Designing a minibinder against Tail protein X

A phenylalanine in a loop stands out at the binding site on Tail protein X from Gammaproteobacteria, next to a helical face rich in arginine. Every structure and binding effect described here was computed, and none was measured.

The target sequence was: MKILFAIDGERWDTLCLRAYGVATPEMVKQLRTHNRELVRLHSFVLPGGAQVLVPEQNIKAQAHTVIELAPWQR

The starting design, a 92-residue minibinder, was: GISEKEFKRLLKKAAKNYKGSLKYYWMDNEPLVKAMKSNLSESEKKAAVDFGMSKAGLSTYSANDVDYALSEAIMDLSAEEMAEIDEDIKND

The two are predicted to dock like this:
């Protein structure tokens, strides 16, 4: 489990992308699940410096199952 | 509490006139949360919030948890479930 400090105004999906290099709905959900109290306070965007717990992910398996990304994630 | 099926019905009702694509629900669902807060009756909104808090495993919450409850309930939906709702809206 790693720790990542949020950039001010960062969404949960953009933090996910920065943390792992890829973002999927399941990865974002897992991030939020590991940080429930922080999500309860900041459901949409994070304040700068917020301490986010980043669980390890199997990036090779996740990358193979991600077929489509939002336009800004390319 | 309401079922997931009933939650999806409420989301579909709230998003009937939603202009954005529902496939981005997992990236930025604040507009959908706002739609639910704006377009549902108070009793429907309370039911949706109770459902979201139950999914989070919390039985006690305050008015400050409305955004959290609705956001988490939406996040819990799969891409397939969200695609079904999007299609249902188009067919109405």

In the starting model, binder helix 4 lay along target K29, R32, V39 and R40. Helix 2 met the phenylalanine, target F44, and the loop preceding helix 2 reached target R11, D13 and P25. Each variant was made from the baseline, the best design up to that point, and compared with it. Mutated positions always belong to the binder.

1. The variant combined Y to F at position 25, E to R at 30, D to E at 65 and Y to F at 68. Y25 had grazed target P25, E30 had rested on target F44, and D65 had formed a salt bridge with target R40. Y68 had packed against target V39 and R40, with a backbone hydrogen bond to target S43. Predicted binding was severely impaired. No reliable pose emerged, so the conservative changes could not be separated from the charge reversal at 30.

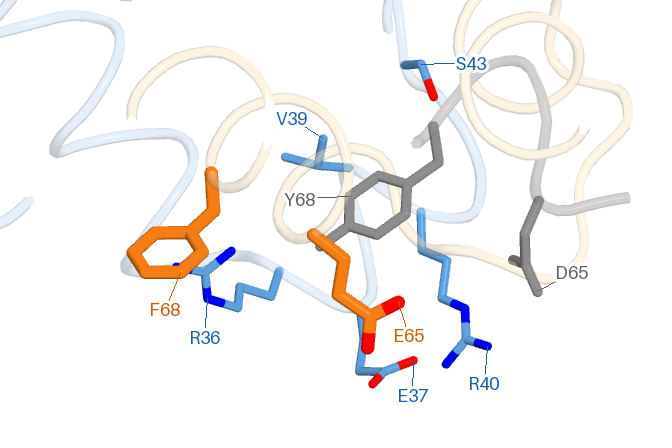
Y to F at 68 and D to E at 65 are overlaid on the earlier pose near target V39, R40 and S43, with old side chains gray, new ones orange and target residues blue. Throughout, dashed lines are the polar contacts of just the one model drawn; the discussion ignores those that don't recur across predictions.

2. The mutations were N to W at position 29 and D to W at 67. N29, in helix 2, had brushed target F44, while D67 had packed on it from helix 4. Modelled recognition of the target was poorer. Both tryptophans met F44, and W29 also reached target W12 and R32, but the hydrogen bonds of binder Y68 and S71 disappeared. The bulky rings may have displaced their neighbours.

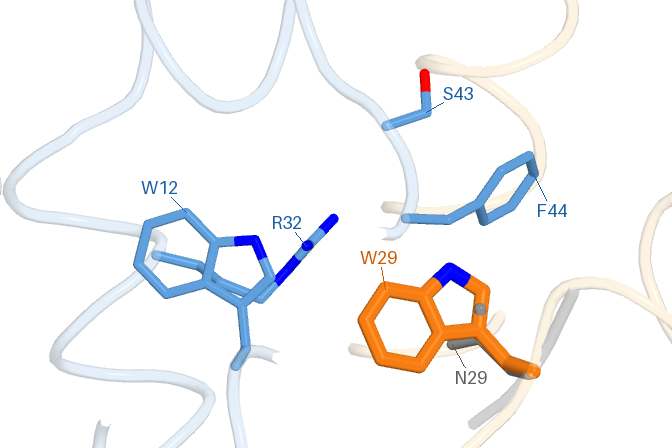
N to W at 29 is shown with target W12, R32 and F44.

3. This variant paired Y to W at position 24 with M to E at 75. Y24, in the loop, had made no lasting contact, whereas M75 had lain across target V28, K29 and R32. According to the model, the pair decreased binding. W24 spread over target E68 through W72, but E75 retained only R32. Losing methionine's nonpolar coverage may have outweighed the added contacts.

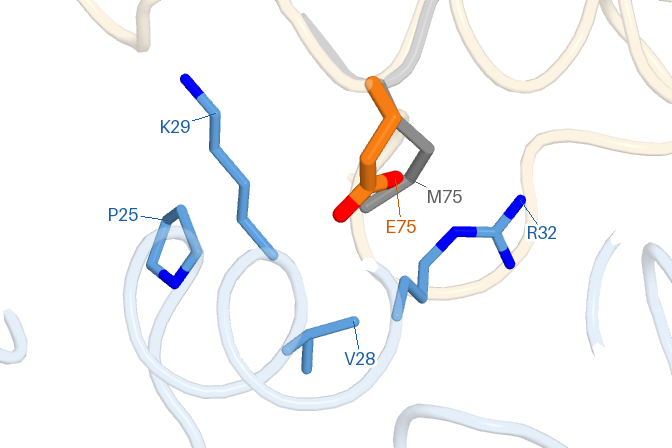
M to E at 75 is shown with target V28, K29 and R32.

4. Here E to Q at position 30 accompanied Y to E at 68, altering side chains that had rested on target F44 and on target V39 and R40, respectively. With these installed, the design was predicted to be a far inferior binder. Both replacements kept those partners, and E68 hydrogen-bonded to the R40 backbone. However, the binder's loop let go of target R11, and binder V33 left F44. A carboxylate probably covered valine less well than a ring had.

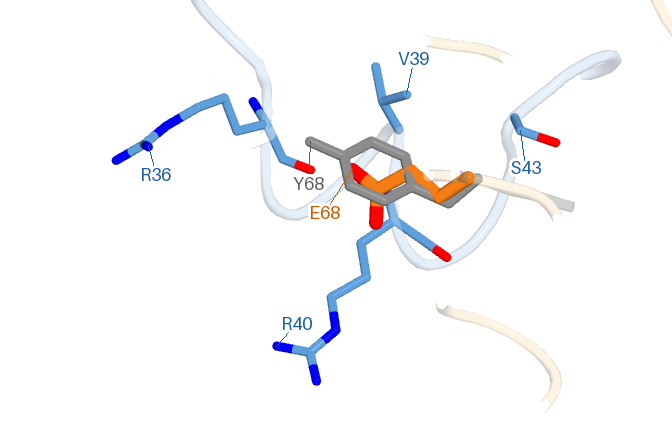
Y to E at 68 is shown with target V39, R40 and S43.

5. The mutations were M to W at position 27 and Y to V at 68. M27 had touched target D13 and made a backbone hydrogen bond to target R11, while Y68 had covered target V39 and R40. Together they yielded a much looser binder in the prediction. W27 reached target A23, A70 and W72 but lost the R11 bond. V68 kept its packing partners without the bond to target S43. An oversized loop residue or an undersized helical one could each have been responsible.

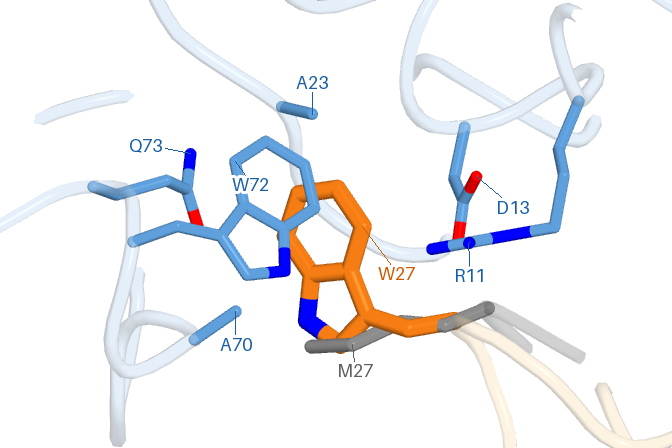
M to W at 27 is shown with target R11, D13, A70 and W72.

6. In helix 4, D to Q at position 67 came with E to D at 72. D67 had packed on target F44, and E72 had paired with target R32. The combination tended to worsen computed binding. D72 bridged target R32 and R36, but Q67 left F44 and only skimmed target S43. The added charge pairing apparently did not make up for the lost packing.

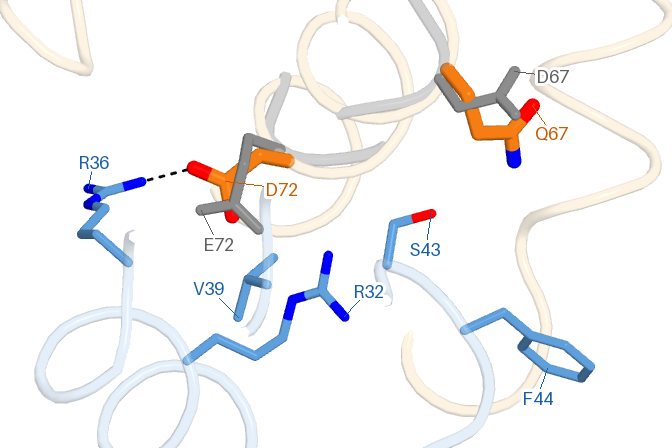
E to D at 72 and D to Q at 67 are shown with target R32, R36, S43 and F44.

7. The variant carried E to T at position 30, which had contacted target F44, and Y to L at 68, which had contacted target V39 and R40. Predicted binding was sharply impaired. The new side chains kept those partners, yet the loop's hold on target R11 and binder V33's contact with F44 were lost, as in variant 4. Changing this pair of positions seemed to disturb the fit elsewhere, even with a hydrophobic residue at 68.

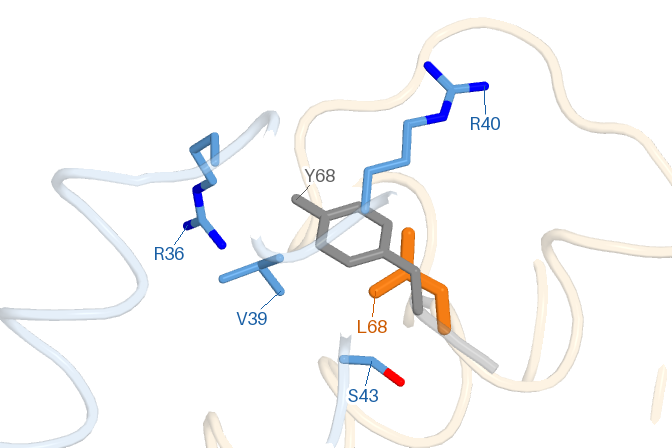
Y to L at 68 is shown with target V39, R40 and S43.

8. The mutation was S to E at position 71, where the helix 4 serine had hydrogen-bonded to target R32. In the model, recognition of the target was intact. E71 formed a salt bridge with R32 and touched target F44, while binder Y68 lost its backbone bond. The exchange looked roughly even, and the baseline kept serine.

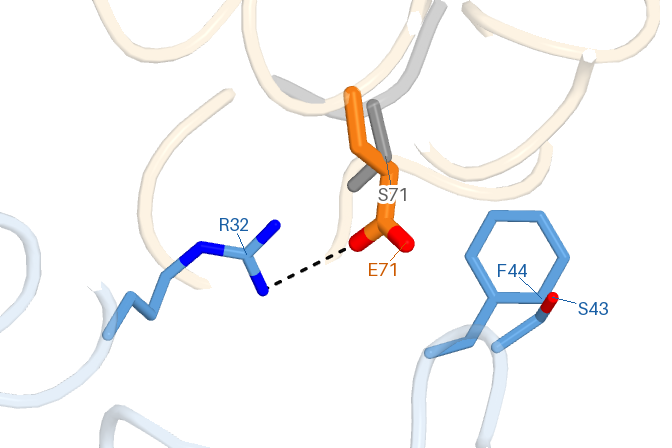
S to E at 71 is shown with target R32, S43 and F44.

9. This variant combined Y to E at position 24, Y to Q at 25, L to N at 58 and Y to Q at 68. Y24 and Y25 had made little target contact, while L58 and Y68 had both packed on target R40. According to the calculation, the set greatly decreased binding. It gave no dependable pose. Removing nonpolar cover from R40 was a plausible cause, though the loop mutations could also have contributed.

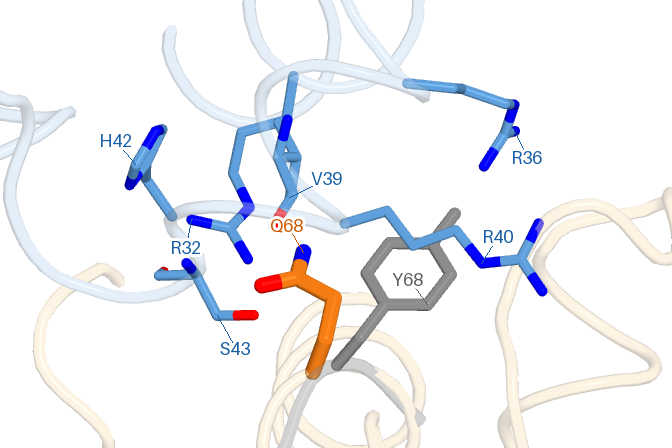
Y to Q at 68 is overlaid on the earlier pose near target V39, R40 and S43.

10. The mutation was A to V at position 56, in helix 3, where alanine had just reached target R36. With valine installed, the design was predicted to be a superior binder, and it became the baseline. V56 still only grazed R36, so its own contact did not explain the gain. Elsewhere, binder K23 formed a salt bridge with target E68. Binder Y68 lost its backbone bond to target S43, suggesting that this bond was dispensable.

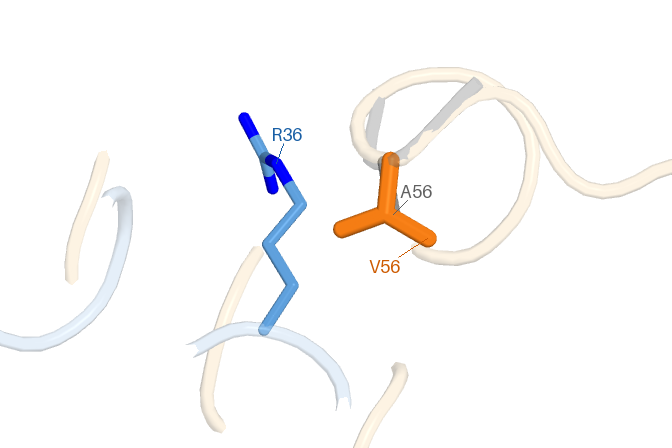
A to V at 56 is shown beside target R36.

11. The same position received V to T, replacing the valine that had grazed target R36. This yielded a predicted binder equivalent to the baseline. Threonine made the same light contact. Both residues branch at the beta carbon, so shape may have mattered more than polarity. Valine was retained.

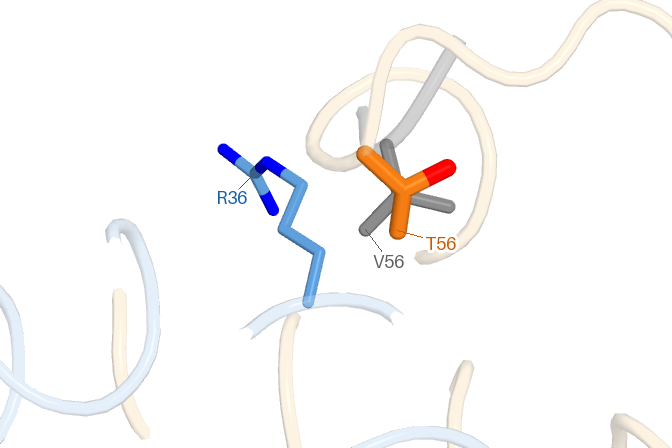
V to T at 56 is shown beside target R36.

12. The mutations were Y to E at position 24, V to G at 33, Y to E at 68 and S to Q at 71. In this baseline, the old residues had contacted target P71, F44, the V39 and R40 pair, and R32, respectively. The set strongly worsened computed binding. No trustworthy pose remained. Packing was probably stripped from several places at once, and glycine may also have destabilized helix 2.

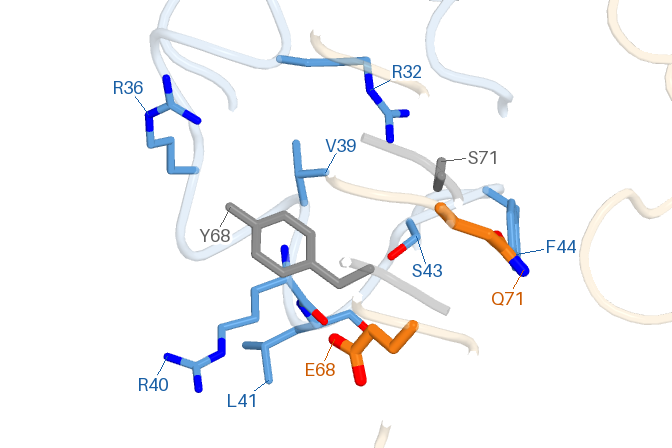
Y to E at 68 and S to Q at 71 are overlaid on the earlier pose near target R32, V39, R40 and F44.

13. The mutation was D to N at position 28, where the loop aspartate had lain against target R11. Predicted binding was preserved. N28 kept that contact, implying that the negative charge was unnecessary. Binder M27 picked up target A23, T24 and P25, while binder W26 and K23 gave up contacts. The baseline was unchanged.

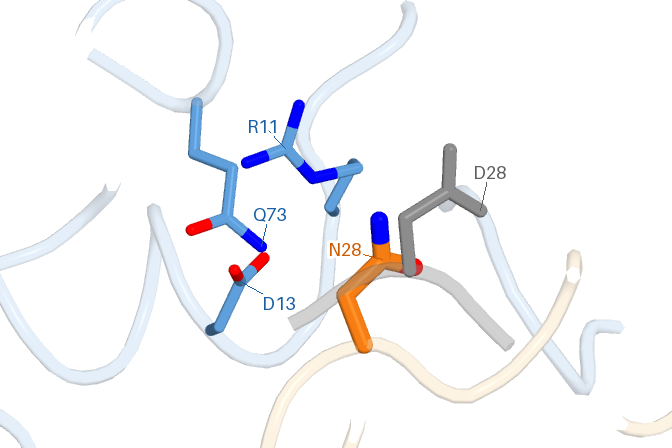
D to N at 28 is shown with target R11 and D13.

14. The variant combined Y to F at position 25, E to D at 30, S to D at 71 and A to V at 79. Y25 had brushed target P25, E30 had met target F44, and S71 had bonded to target R32. A79, in helix 5, had lacked a steady partner. Modelled recognition was far poorer. D30 kept F44, D71 paired with R32 and V79 reached P25, but the pose shifted, separating binder D28 from target R11 and binder M75 from target K29. The shorter side chain at 30 might have contributed, though it was not isolated.

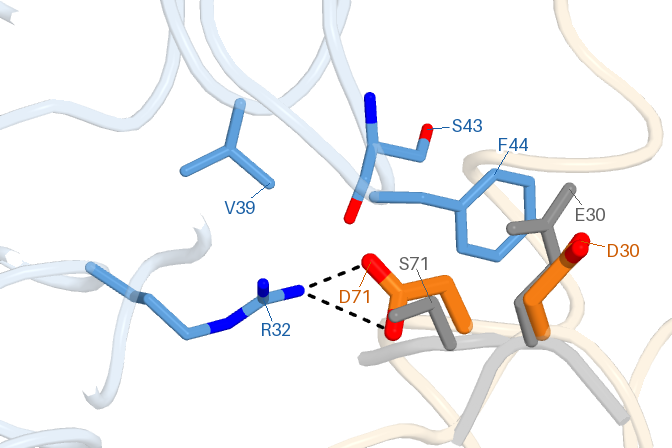
S to D at 71 and E to D at 30 are shown with target R32, S43 and F44.

15. The mutations were D to A at position 28, E to D at 30, Y to L at 68 and E to M at 72. The old residues had engaged target R11, F44, the V39 and R40 pair, and R32, respectively. According to the model, binding decreased steeply. No credible pose was found. Losing a salt bridge along with the tyrosine ring may have removed too much support from helix 4.

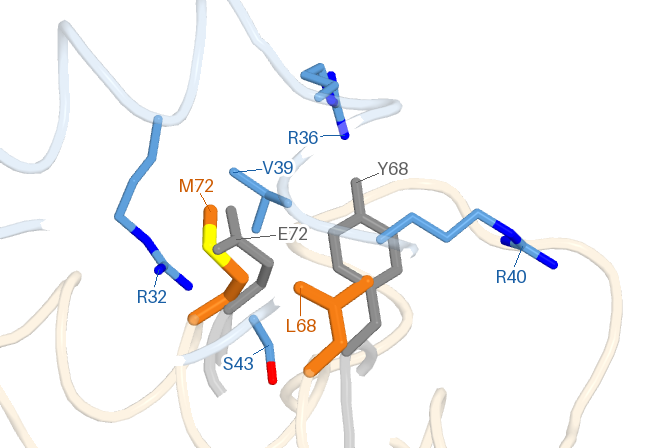
Y to L at 68 and E to M at 72 are overlaid on the earlier pose near target R32, V39 and R40.

16. This variant paired M to F at position 27 with T to L at 60, both in loops. M27 had touched target D13 and A70 and bonded through its backbone to target R11, while T60 had skimmed target R40. With these installed, the design was predicted to be an inferior binder. L60 added no firm contact. F27 kept D13 and A70, but the R11 bond vanished and binder W26 left D13, as with tryptophan in variant 5. A rigid ring may have suited this loop less well than flexible methionine.

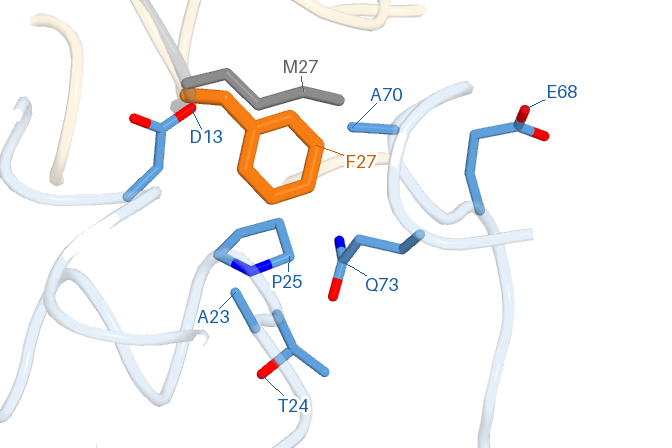
M to F at 27 is shown with target D13 and A70.

17. The mutations were N to D at position 29, which had brushed target F44, and A to E at 79, which had lacked a steady partner. They yielded a tighter predicted binder, and both entered the baseline. D29 settled against F44 and E79 against target P25, although binder M75 left target K29. Modest added packing, or extra negative charge facing a basic surface, could have helped. Neither mutation was tested alone.

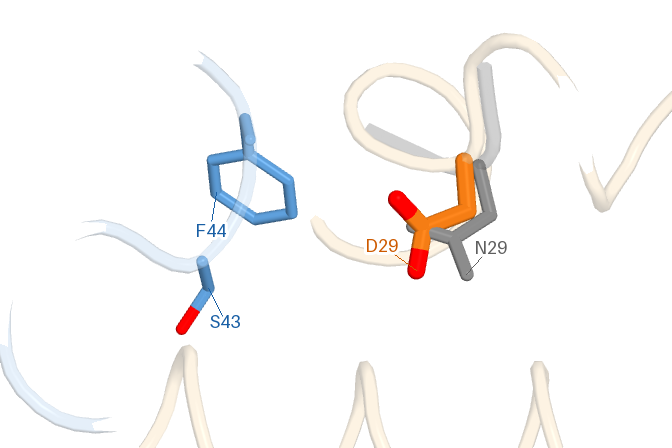
N to D at 29 is shown with target S43 and F44.

18. The variant combined Y to S at position 25, D to N at 28, K to I at 45 and S to K at 54. Y25 had grazed target P25 and D28 had rested on target R11, while K45 and S54, in helix 3, had no lasting contact. The set tended to improve computed binding, and all four were carried forward. N28 stayed on R11, and the others had no steady partner, leaving the gain unexplained by contacts. Since N28 alone had been neutral earlier, an effect of the others on the binder's own structure was possible.

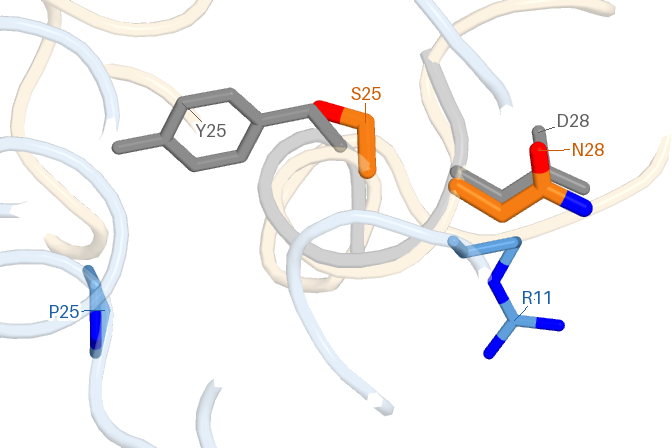
D to N at 28 and Y to S at 25 are shown with target R11 and P25.

19. The mutations were N to T at position 28 and E to S at 79, whose side chains had packed on target R11 and P25, respectively. Predicted binding was heavily impaired. T28 scarcely reached R11, S79 exchanged P25 for a hydrogen bond to target E68, and binder D76 lost its salt bridge with target K29. The loop and the end of helix 4 appeared to loosen together, and neither mutation was kept.

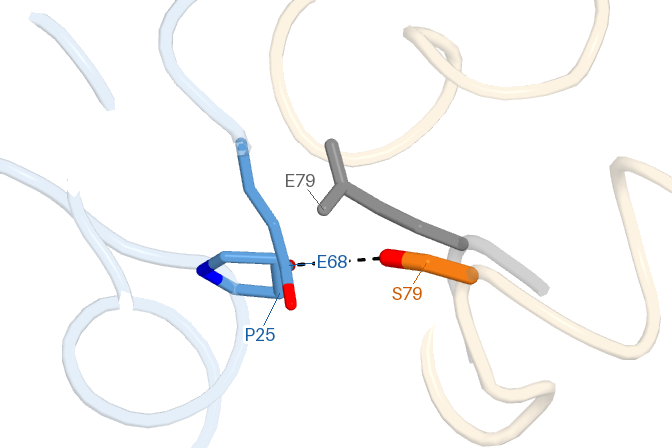
E to S at 79 is shown with target P25 and E68.

The best design overall was variant 18, which had a confidently modelled interface and was predicted to bind far better than the start. It carried S25, N28, D29, I45, K54, V56 and E79.

Its sequence was: GISEKEFKRLLKKAAKNYKGSLKYSWMNDEPLVKAMKSNLSESEIKAAVDFGMKKVGLSTYSANDVDYALSEAIMDLSEEEMAEIDEDIKND

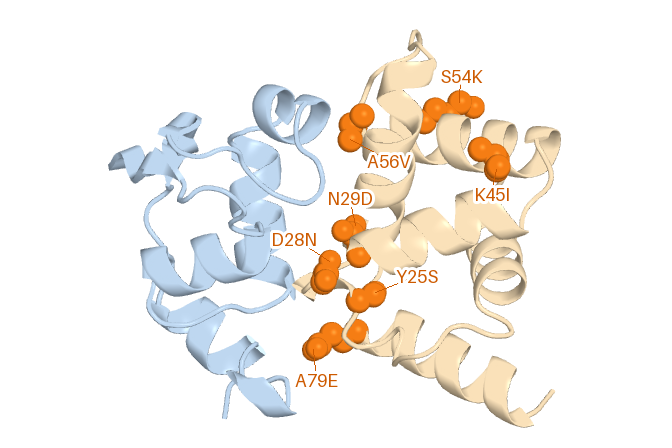
The final complex is shown with the target pale blue, the binder pale orange and side chains that differ from the start as orange spheres.

The predictions favored a binder that combined nonpolar packing with acidic partners for the target's basic face. On helix 4, that meant Y68 over target V39 and R40, and M75 over target V28 and R32. Around them, binder D65 paired with target R40, E72 with target R32 and R36, and D76 with target K29. Position 71 accepted serine or glutamate facing R32. Target F44 was best enclosed by modest side chains, namely binder D29, E30, V33 and D67. In the binder's loop, the models favored W26 across target A23, T24, P25 and V28, flexible methionine at 27, and aspartate or asparagine at 28 against target R11. Valine or threonine suited position 56, and glutamate at 79 belonged to an improved pair.

The predictions argued against replacing binder Y68 or E30, since every variant that changed either fared far worse, although neither was mutated alone. With the same caution, they disfavored aromatic rings at 27, tryptophans around target F44 and glutamate at 75. New contacts counted for little in the models when they came at the expense of the existing fit.